Designing a nanobody against a helical face of a DUF7878 protein

The chemical problem at this site was to cover greasy surface and accommodate charge at the same time. On the helices of the target, a DUF7878 domain-containing protein from a Chloroflexota bacterium, a tryptophan and several valines lay among arginines and acidic side chains. No affinity was measured and no structure solved; every pose and outcome here is a computed prediction.

Target: MISIDFRDARIDGRRPTERHEVLLRIVARLVVTDDGTELFAESEFPIVELAQHLWRWLRVGAVNNSGFTYKSMESEQEDLLWFARESDGWSIGSADRKIAAGVRLEEIRTASERFVDRVSVEIPGSLGVPVRDVIVGS

Starting nanobody: QVQLQESGGGLVQPGGSLRLSCAASGTLIRILLAGWYRQAPGKERELVASIWLGLRTKYAESVEGRFTISRDNVKNTLYLQMNSLKPEDTAMYYCRDEDTDSWGQGTQVTVSS

In silico complex, binder last:
Amino acid sequence: MISIDFRDARIDGRRPTERHEVLLRIVARLVVTDDGTELFAESEFPIVELAQHLWRWLRVGAVNNSGFTYKSMESEQEDLLWFARESDGWSIGSADRKIAAGVRLEEIRTASERFVDRVSVEIPGSLGVPVRDVIVGS
Amino acid sequence: QVQLQESGGGLVQPGGSLRLSCAASGTLIRILLAGWYRQAPGKERELVASIWLGLRTKYAESVEGRFTISRDNVKNTLYLQMNSLKPEDTAMYYCRDEDTDSWGQGTQVTVSS
Repeated sequence: MISIDFRDARIDGRRPTERHEVLLRIVARLVVTDDGTELFAESEFPIVELAQHLWRWLRVGAVNNSGFTYKSMESEQEDLLWFARESDGWSIGSADRKIAAGVRLEEIRTASERFVDRVSVEIPGSLGVPVRDVIVGS
Repeated sequence: QVQLQESGGGLVQPGGSLRLSCAASGTLIRILLAGWYRQAPGKERELVASIWLGLRTKYAESVEGRFTISRDNVKNTLYLQMNSLKPEDTAMYYCRDEDTDSWGQGTQVTVSS
């Protein structure tokens, strides 16, 4: 079963107080596993911004069988995480690297929901800007 | 915009039960962060129950143990099961999609002998 998880979350620099700071300055080691086997890991990953992008995809994209792409607003050069619909299932990747193939959409949706929930609960908000409000923001 | 429609309100005796429904019509936007609110005459609107991703629920103290919020993924419908109803539960009940700050028109619940 696919899992999207994180380890060693930290604030990069001064404690954030503004929405854009919360999105970008809480970083962690992002880890994708299949039944505990690590398929992908990336350090310094902006997990709150990823959670916001996954939230939007869970609201609309997943229902419409649309793909997902996450490109950080501080990095214009590559898709840091993506899901793509293919002829024999779904694929998960980062930039040009395919991390997993033949995955069921339900597995990716469940992993995404658990990730968004975990970020919203475990990552403490900064003064004046709770993390869940940043994730859900329109 | 999400368009929401409540149903299931009515007149019921104390101790009775009702199930409220909130359907999102004409849209492919899923209700993932949502709640039920109520407003009695002369009182402020208050949160009754909320749900987050279908994973976490919260309840007002006055309804905990009696009311249950739930969501049907397939129908994209939010529910409030209301048991052991009391006269103080009499109010107009509204559902709200918190992400878009969209409200339904409300459904009246009246609990009286």

Residues are numbered sequentially along each chain, without an antibody numbering scheme. In the starting model, the nanobody's CDR1 lay against the target's Trp55, Leu58, Arg59 and Val63. CDR2 reached from the same tryptophan to the target's Asp117 and Ser120, and CDR3 approached Arg59. All mutations were in the nanobody, each design being made from the running best and compared with it.

1. Mutating leucine 28 to histidine, isoleucine 29 to aspartate, leucine 53 to tyrosine and aspartate 99 to tyrosine was predicted to weaken binding greatly. No reliable pose emerged. The first two residues had only grazed the target, whereas Leu53 had packed on its Trp55, Val116 and Asp117, and Asp99 had formed a salt bridge with its Arg59. Lost charge or added bulk could have been responsible.

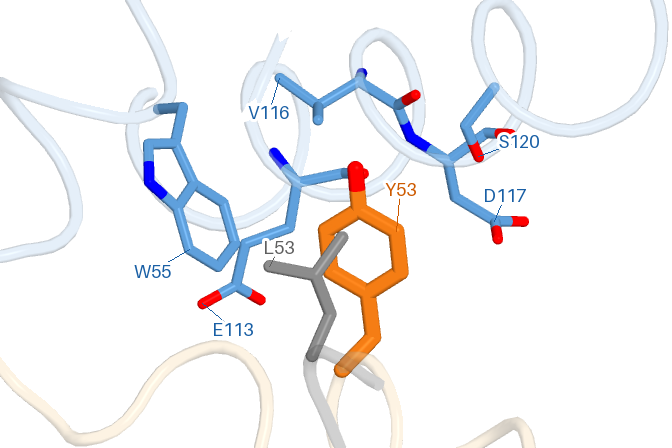
Leucine 53 to tyrosine, laid onto the earlier pose near target Trp55, Val116 and Asp117, with the old side chain gray, the new one orange and target residues blue. Throughout, dashed lines are the polar contacts of just the one model drawn; only those that persist from model to model count as bonds in the text.

2. With aspartate 97 to glutamine alone, the design was expected to be a weaker binder. This CDR3 aspartate had formed a salt bridge with the target's Arg59, and the variant could not be placed with confidence. Glutamine is longer and neutral, so it probably could not replace that pairing.

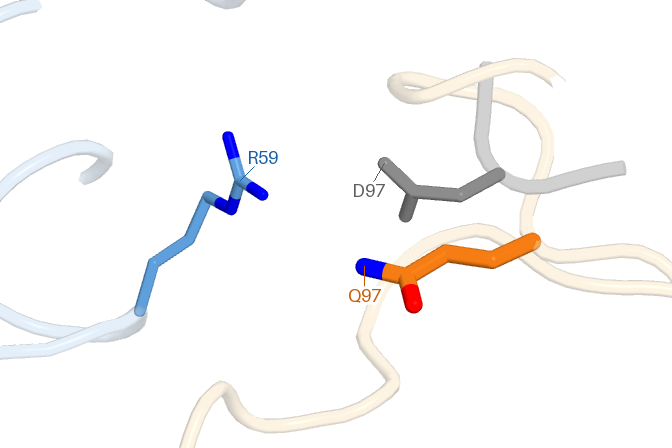
Aspartate 97 to glutamine, beside target Arg59.

3. Leucine 28 to glutamate with leucine 32 to aspartate made binding far less likely, by the model. The pose became uncertain. Leu28 had been peripheral, but Leu32 in CDR1 had rested on the target's Trp55, Leu58 and Arg59. Burying a carboxylate against nonpolar surface is costly, which made position 32 the likelier culprit.

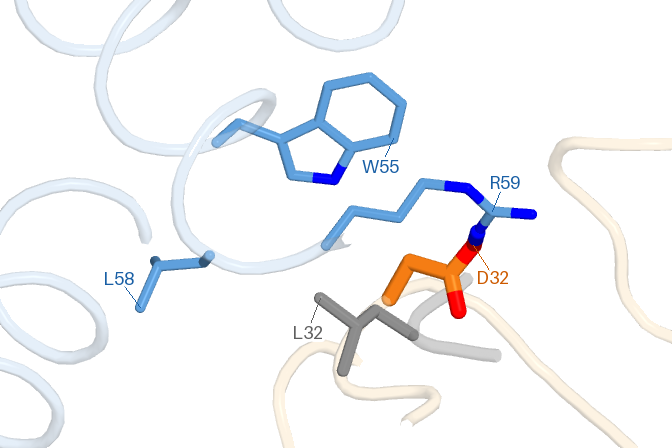
Leucine 32 to aspartate, with target Trp55, Leu58 and Arg59.

4. Isoleucine 29 to valine and threonine 100 to glutamine left predicted binding essentially unchanged. Both new side chains packed against the target's Arg59, which the old ones had only brushed. The closer contact brought no evident gain, and neither mutation was kept.

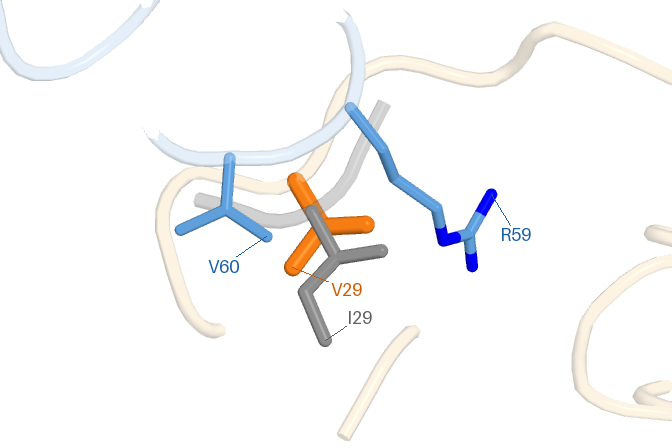
Isoleucine 29 to valine, near target Arg59 and Val60.

5. The design carrying leucine 32 to tryptophan and leucine 53 to threonine was predicted to bind much more weakly. Both leucines had packed on the target's Trp55, from CDR1 and CDR2 respectively, and no dependable pose remained. Tryptophan may have been too large for one spot, or threonine too short and polar for the other.

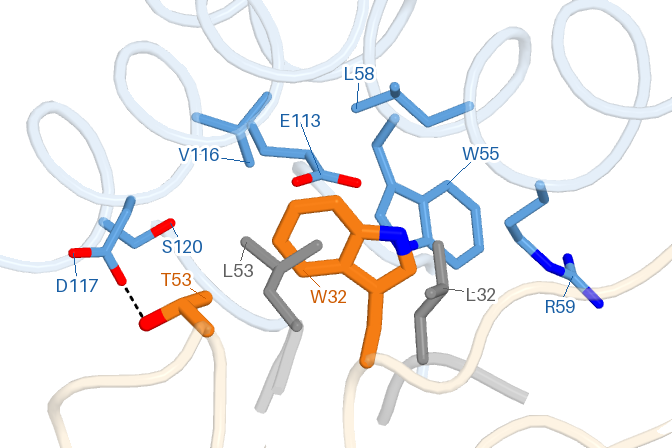
Leucine 32 to tryptophan and leucine 53 to threonine, with target Trp55, Leu58, Arg59, Val116 and Asp117.

6. Together, leucine 55 to glutamine and aspartate 99 to glutamate were predicted to strengthen binding, and this design became the running best. In CDR2, Leu55 had packed on the target's Asp117, while Gln55 lightly touched Arg114 and Asp117, charged neighbors that may suit an amide better. Glu99 preserved the aspartate's hydrogen bond to the target's Trp55, salt bridge with Arg59 and packing on Val136. Its extra methylene may have eased that geometry, but neither mutation was tested separately.

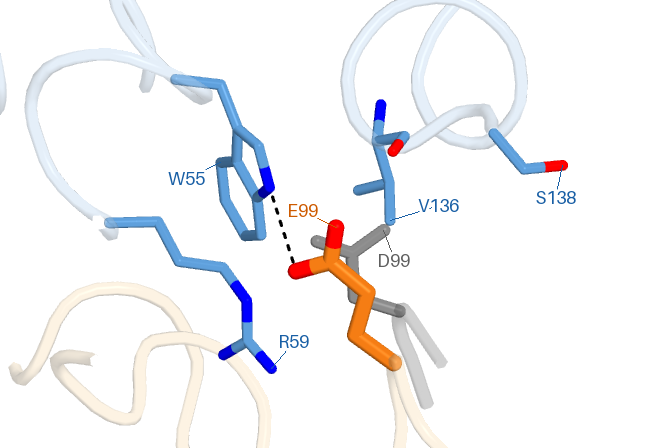
Aspartate 99 to glutamate, among target Trp55, Arg59 and Val136.

7. Combining leucine 32 to glycine with arginine 56 to threonine gave what was expected to be a much weaker binder. Glycine left no side chain to cover the target's Trp55 and Leu58. The nanobody's Arg56 had packed on the target's Val121 and formed a salt bridge with Asp117, which threonine could not reproduce. Either loss might explain why no convincing pose was found.

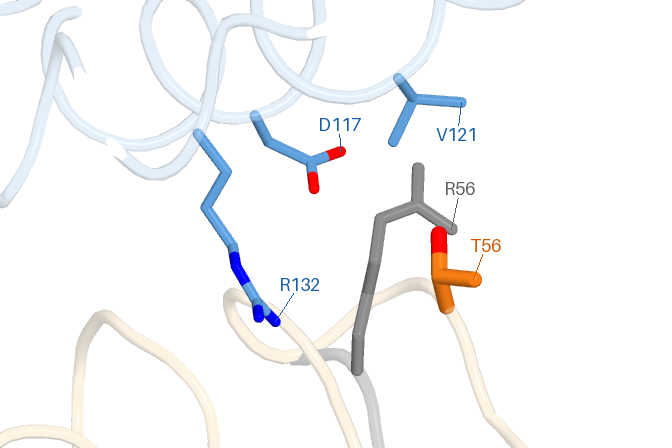
Arginine 56 to threonine, near target Asp117, Val121 and Arg132.

8. After isoleucine 29 to tryptophan and tryptophan 52 to aspartate, the nanobody was far less likely to bind, by the model. Its placement was unresolved. In the running best, Ile29 had packed on the target's Arg59, and Trp52 in CDR2 had spread across the target's Trp55, Ser120, Arg132 and Val136. A small carboxylate probably could not cover that surface, and the bulk added at position 29 may also have interfered.

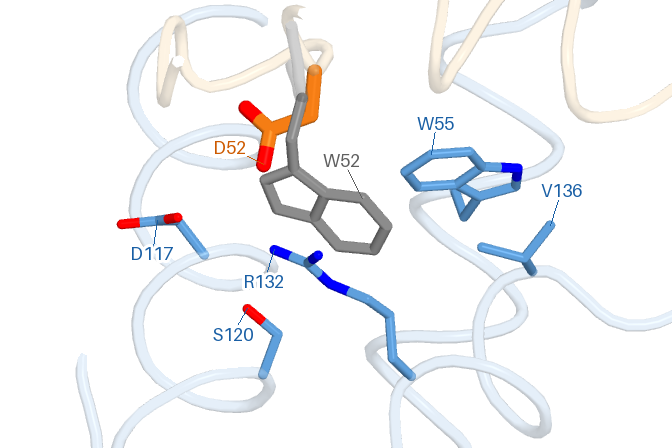
Tryptophan 52 to aspartate, laid onto the earlier pose by target Trp55, Ser120, Arg132 and Val136.

9. On its own, tryptophan 52 to tyrosine was predicted to weaken binding sharply. The model offered no trustworthy pose. Although still aromatic, tyrosine may have filled the space between the target's Trp55, Ser120, Arg132 and Val136 less well with the surrounding loops as they stood.

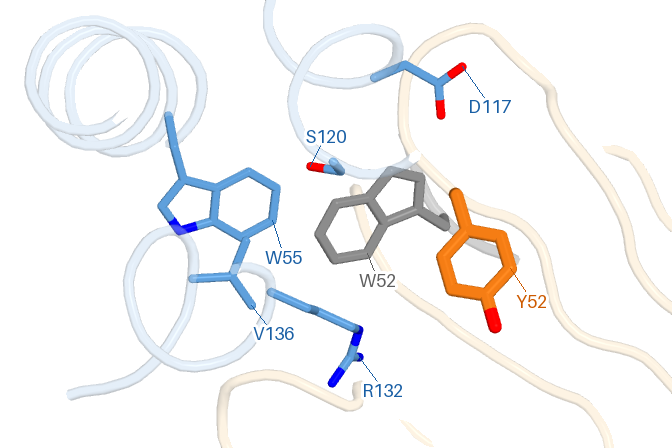
Tryptophan 52 to tyrosine, with target Trp55, Ser120, Arg132 and Val136.

10. A design with leucine 28 to asparagine, isoleucine 29 to valine, arginine 30 to asparagine and tryptophan 52 to tyrosine was predicted to bind more tightly, and became the running best. Where Leu28 had simply packed on the target's Asn64, Asn28 hydrogen-bonded to it and to the backbone of Val63. Val29 made only glancing contacts. Asn30 kept a backbone hydrogen bond with the target's Arg59 and gave up a salt bridge with Glu113, but no longer held a positive charge near Arg109. Tyr52 lost the target's Val136 and hydrogen-bonded to Ser120. Since the same tyrosine had fared badly alone, the CDR1 mutations apparently compensated for it or changed how it sat, though their individual shares were unknown.

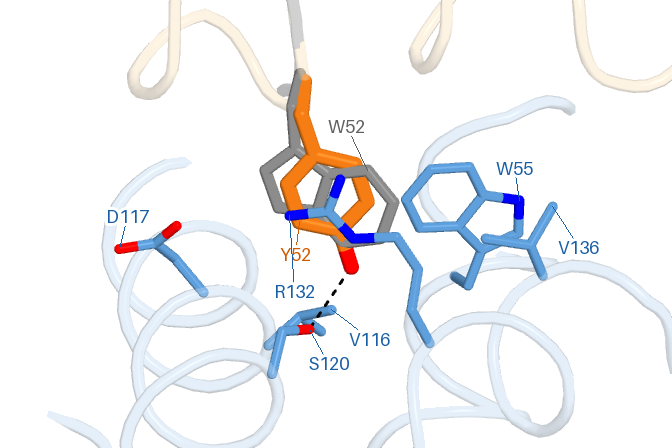
Tryptophan 52 to tyrosine, among target Trp55, Ser120, Arg132 and Val136.

11. Valine 29 to threonine, leucine 32 to asparagine, tyrosine 52 to phenylalanine and threonine 100 to aspartate were together expected to make a far weaker binder. No pose was convincing. Positions 29 and 100 had made little contact, so suspicion fell on the other two. Asparagine put a polar group where Leu32 had met the target's Trp55 and Leu58, and phenylalanine lacked the hydroxyl for bonding to Ser120.

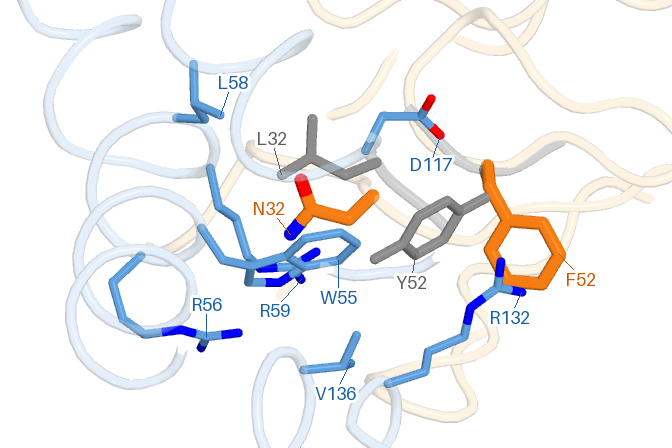
Tyrosine 52 to phenylalanine and leucine 32 to asparagine, laid onto the earlier pose near target Trp55, Leu58, Arg59 and Arg132.

12. Pairing asparagine 28 to valine with aspartate 97 to glutamine was predicted to weaken binding severely. The complex could not be modelled with confidence. Valine had no amide to offer the target's Val63 backbone or Asn64, and glutamine again removed a charge partner for Arg59. That second mutation had already been unfavorable alone, so the valine's share was unclear.

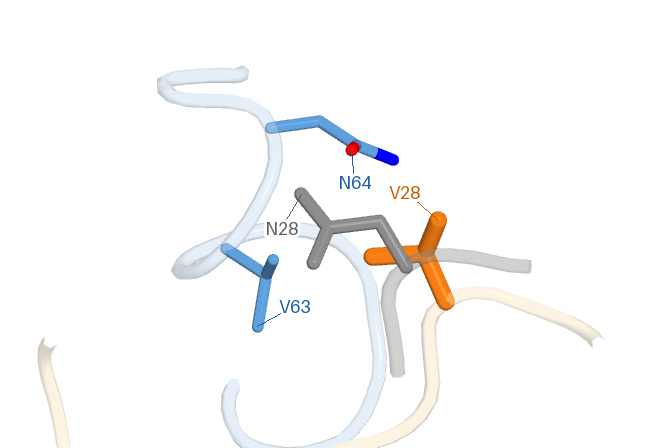
Asparagine 28 to valine, beside target Val63 and Asn64.

13. The single mutation of aspartate 97 to asparagine left the design much less likely to bind, by the model. It too lacked a reliable pose. Asparagine nearly matches aspartate in size and shape, so this comparison pointed to the negative charge, and its salt bridge with the target's Arg59, as what mattered.

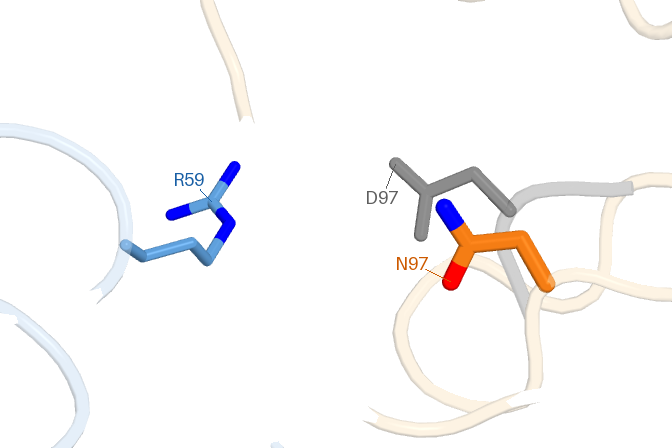
Aspartate 97 to asparagine, next to target Arg59.

14. With asparagine 28 to tyrosine, isoleucine 31 to tyrosine, tyrosine 52 to histidine and glutamate 99 to leucine, the nanobody was predicted to bind far more weakly. Its position on the target was uncertain. The mutations replaced side chains that had bonded to the target's Asn64, Ser120, Trp55 and Arg59, and enlarged position 31, which had scarcely reached Arg59. Too much changed to single out a cause.

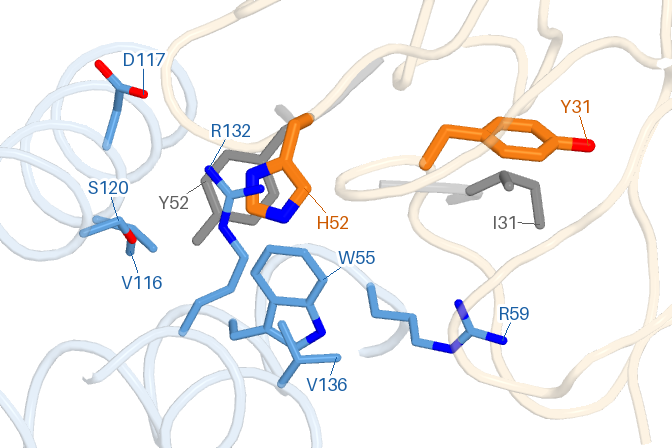
Tyrosine 52 to histidine and isoleucine 31 to tyrosine, laid onto the earlier pose near target Trp55, Arg59, Ser120 and Arg132.

15. Leucine 33 to methionine yielded a design expected to be a stronger binder, and it became the running best. This CDR1 residue packed on the target's Trp55 both before and after, so the contacts did not explain the gain. Methionine's flexible, sulfur-containing chain may have settled more comfortably against the indole ring.

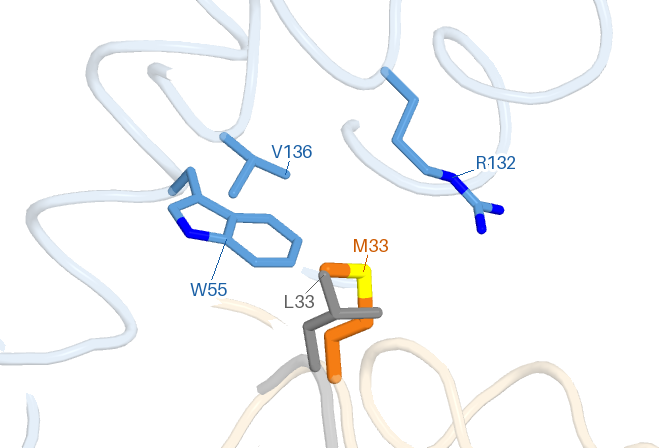
Leucine 33 to methionine, with target Trp55, Arg132 and Val136.

16. Leucine 32 to valine plus tyrosine 52 to arginine was predicted to weaken binding substantially. No credible pose resulted. Valine, though hydrophobic, may have been too short to reach the target's Trp55, Leu58 and Arg59 as leucine had. Arginine removed the ring that had packed by the target's Arg132 and probably brought like charges together.

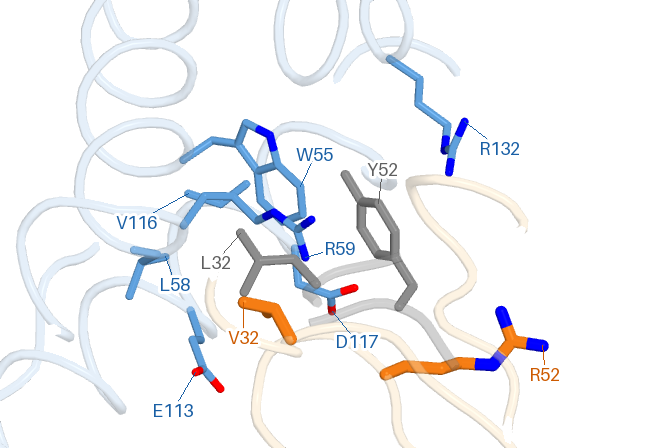
Leucine 32 to valine and tyrosine 52 to arginine, with target Trp55, Leu58, Arg59 and Arg132.

17. Changing aspartate 97 to glycine produced what was expected to be a far weaker binder. The pose was again unresolved. Glycine may have loosened CDR3, but the simplest explanation, shared with glutamine and asparagine, was the loss of the carboxylate facing the target's Arg59.

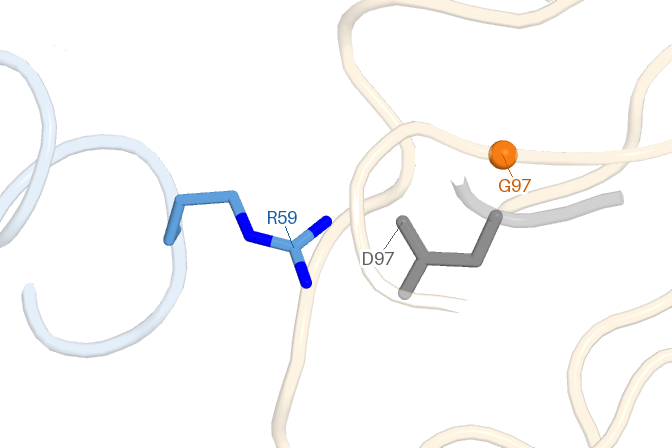
Aspartate 97 to glycine, opposite target Arg59.

The best design overall was design 15, which carried the mutations of designs 6 and 10 along with Met33. It was predicted to bind far more tightly than the starting nanobody, with a confidently modelled interface.

Final nanobody: QVQLQESGGGLVQPGGSLRLSCAASGTNVNILMAGWYRQAPGKERELVASIYLGQRTKYAESVEGRFTISRDNVKNTLYLQMNSLKPEDTAMYYCRDEETDSWGQGTQVTVSS

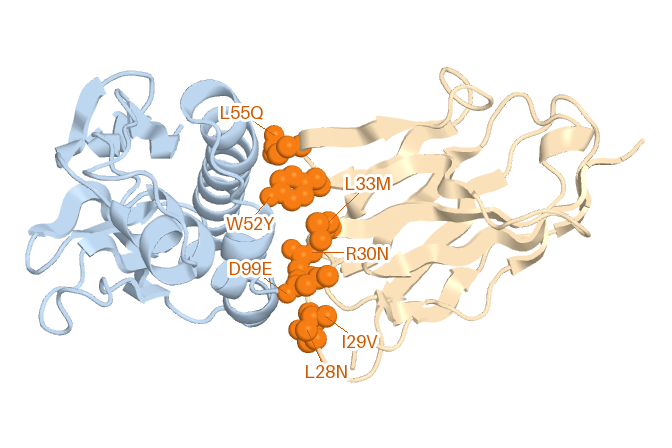
The whole final complex, with the target pale blue, the nanobody pale orange and side chains that differ from the start as orange spheres.

In this model the nanobody's Glu99 formed salt bridges with the target's Arg56 and Arg59. The framework also took part, with Arg71 pairing with the target's Glu113, Asn73 packing on Arg109 and Asn76 on Val63.

The predictions favored a binder that surrounded the target's Trp55 with well-fitted hydrophobic side chains and met its Arg59 with acids. The clearest requirement was the nanobody's Asp97, since each neutral replacement lowered predicted binding by itself. Position 99 was best kept acidic, with glutamate in the best design. Around the tryptophan, the model preferred methionine at 33 and leucines at 32 and 53, although those leucines were only ever replaced alongside other mutations. Position 52 appeared to need a large aromatic ring, with tyrosine favored only in company with the altered CDR1.

At the edges, the favored designs had asparagines at 28 and 30, bonding to the target's Asn64 and Arg59 backbone, with Gln55 and Arg56 facing its Asp117. The changes to avoid, by these predictions, were neutralizing the CDR3 acids, putting charge at positions 32 or 52, and shrinking or enlarging Leu32.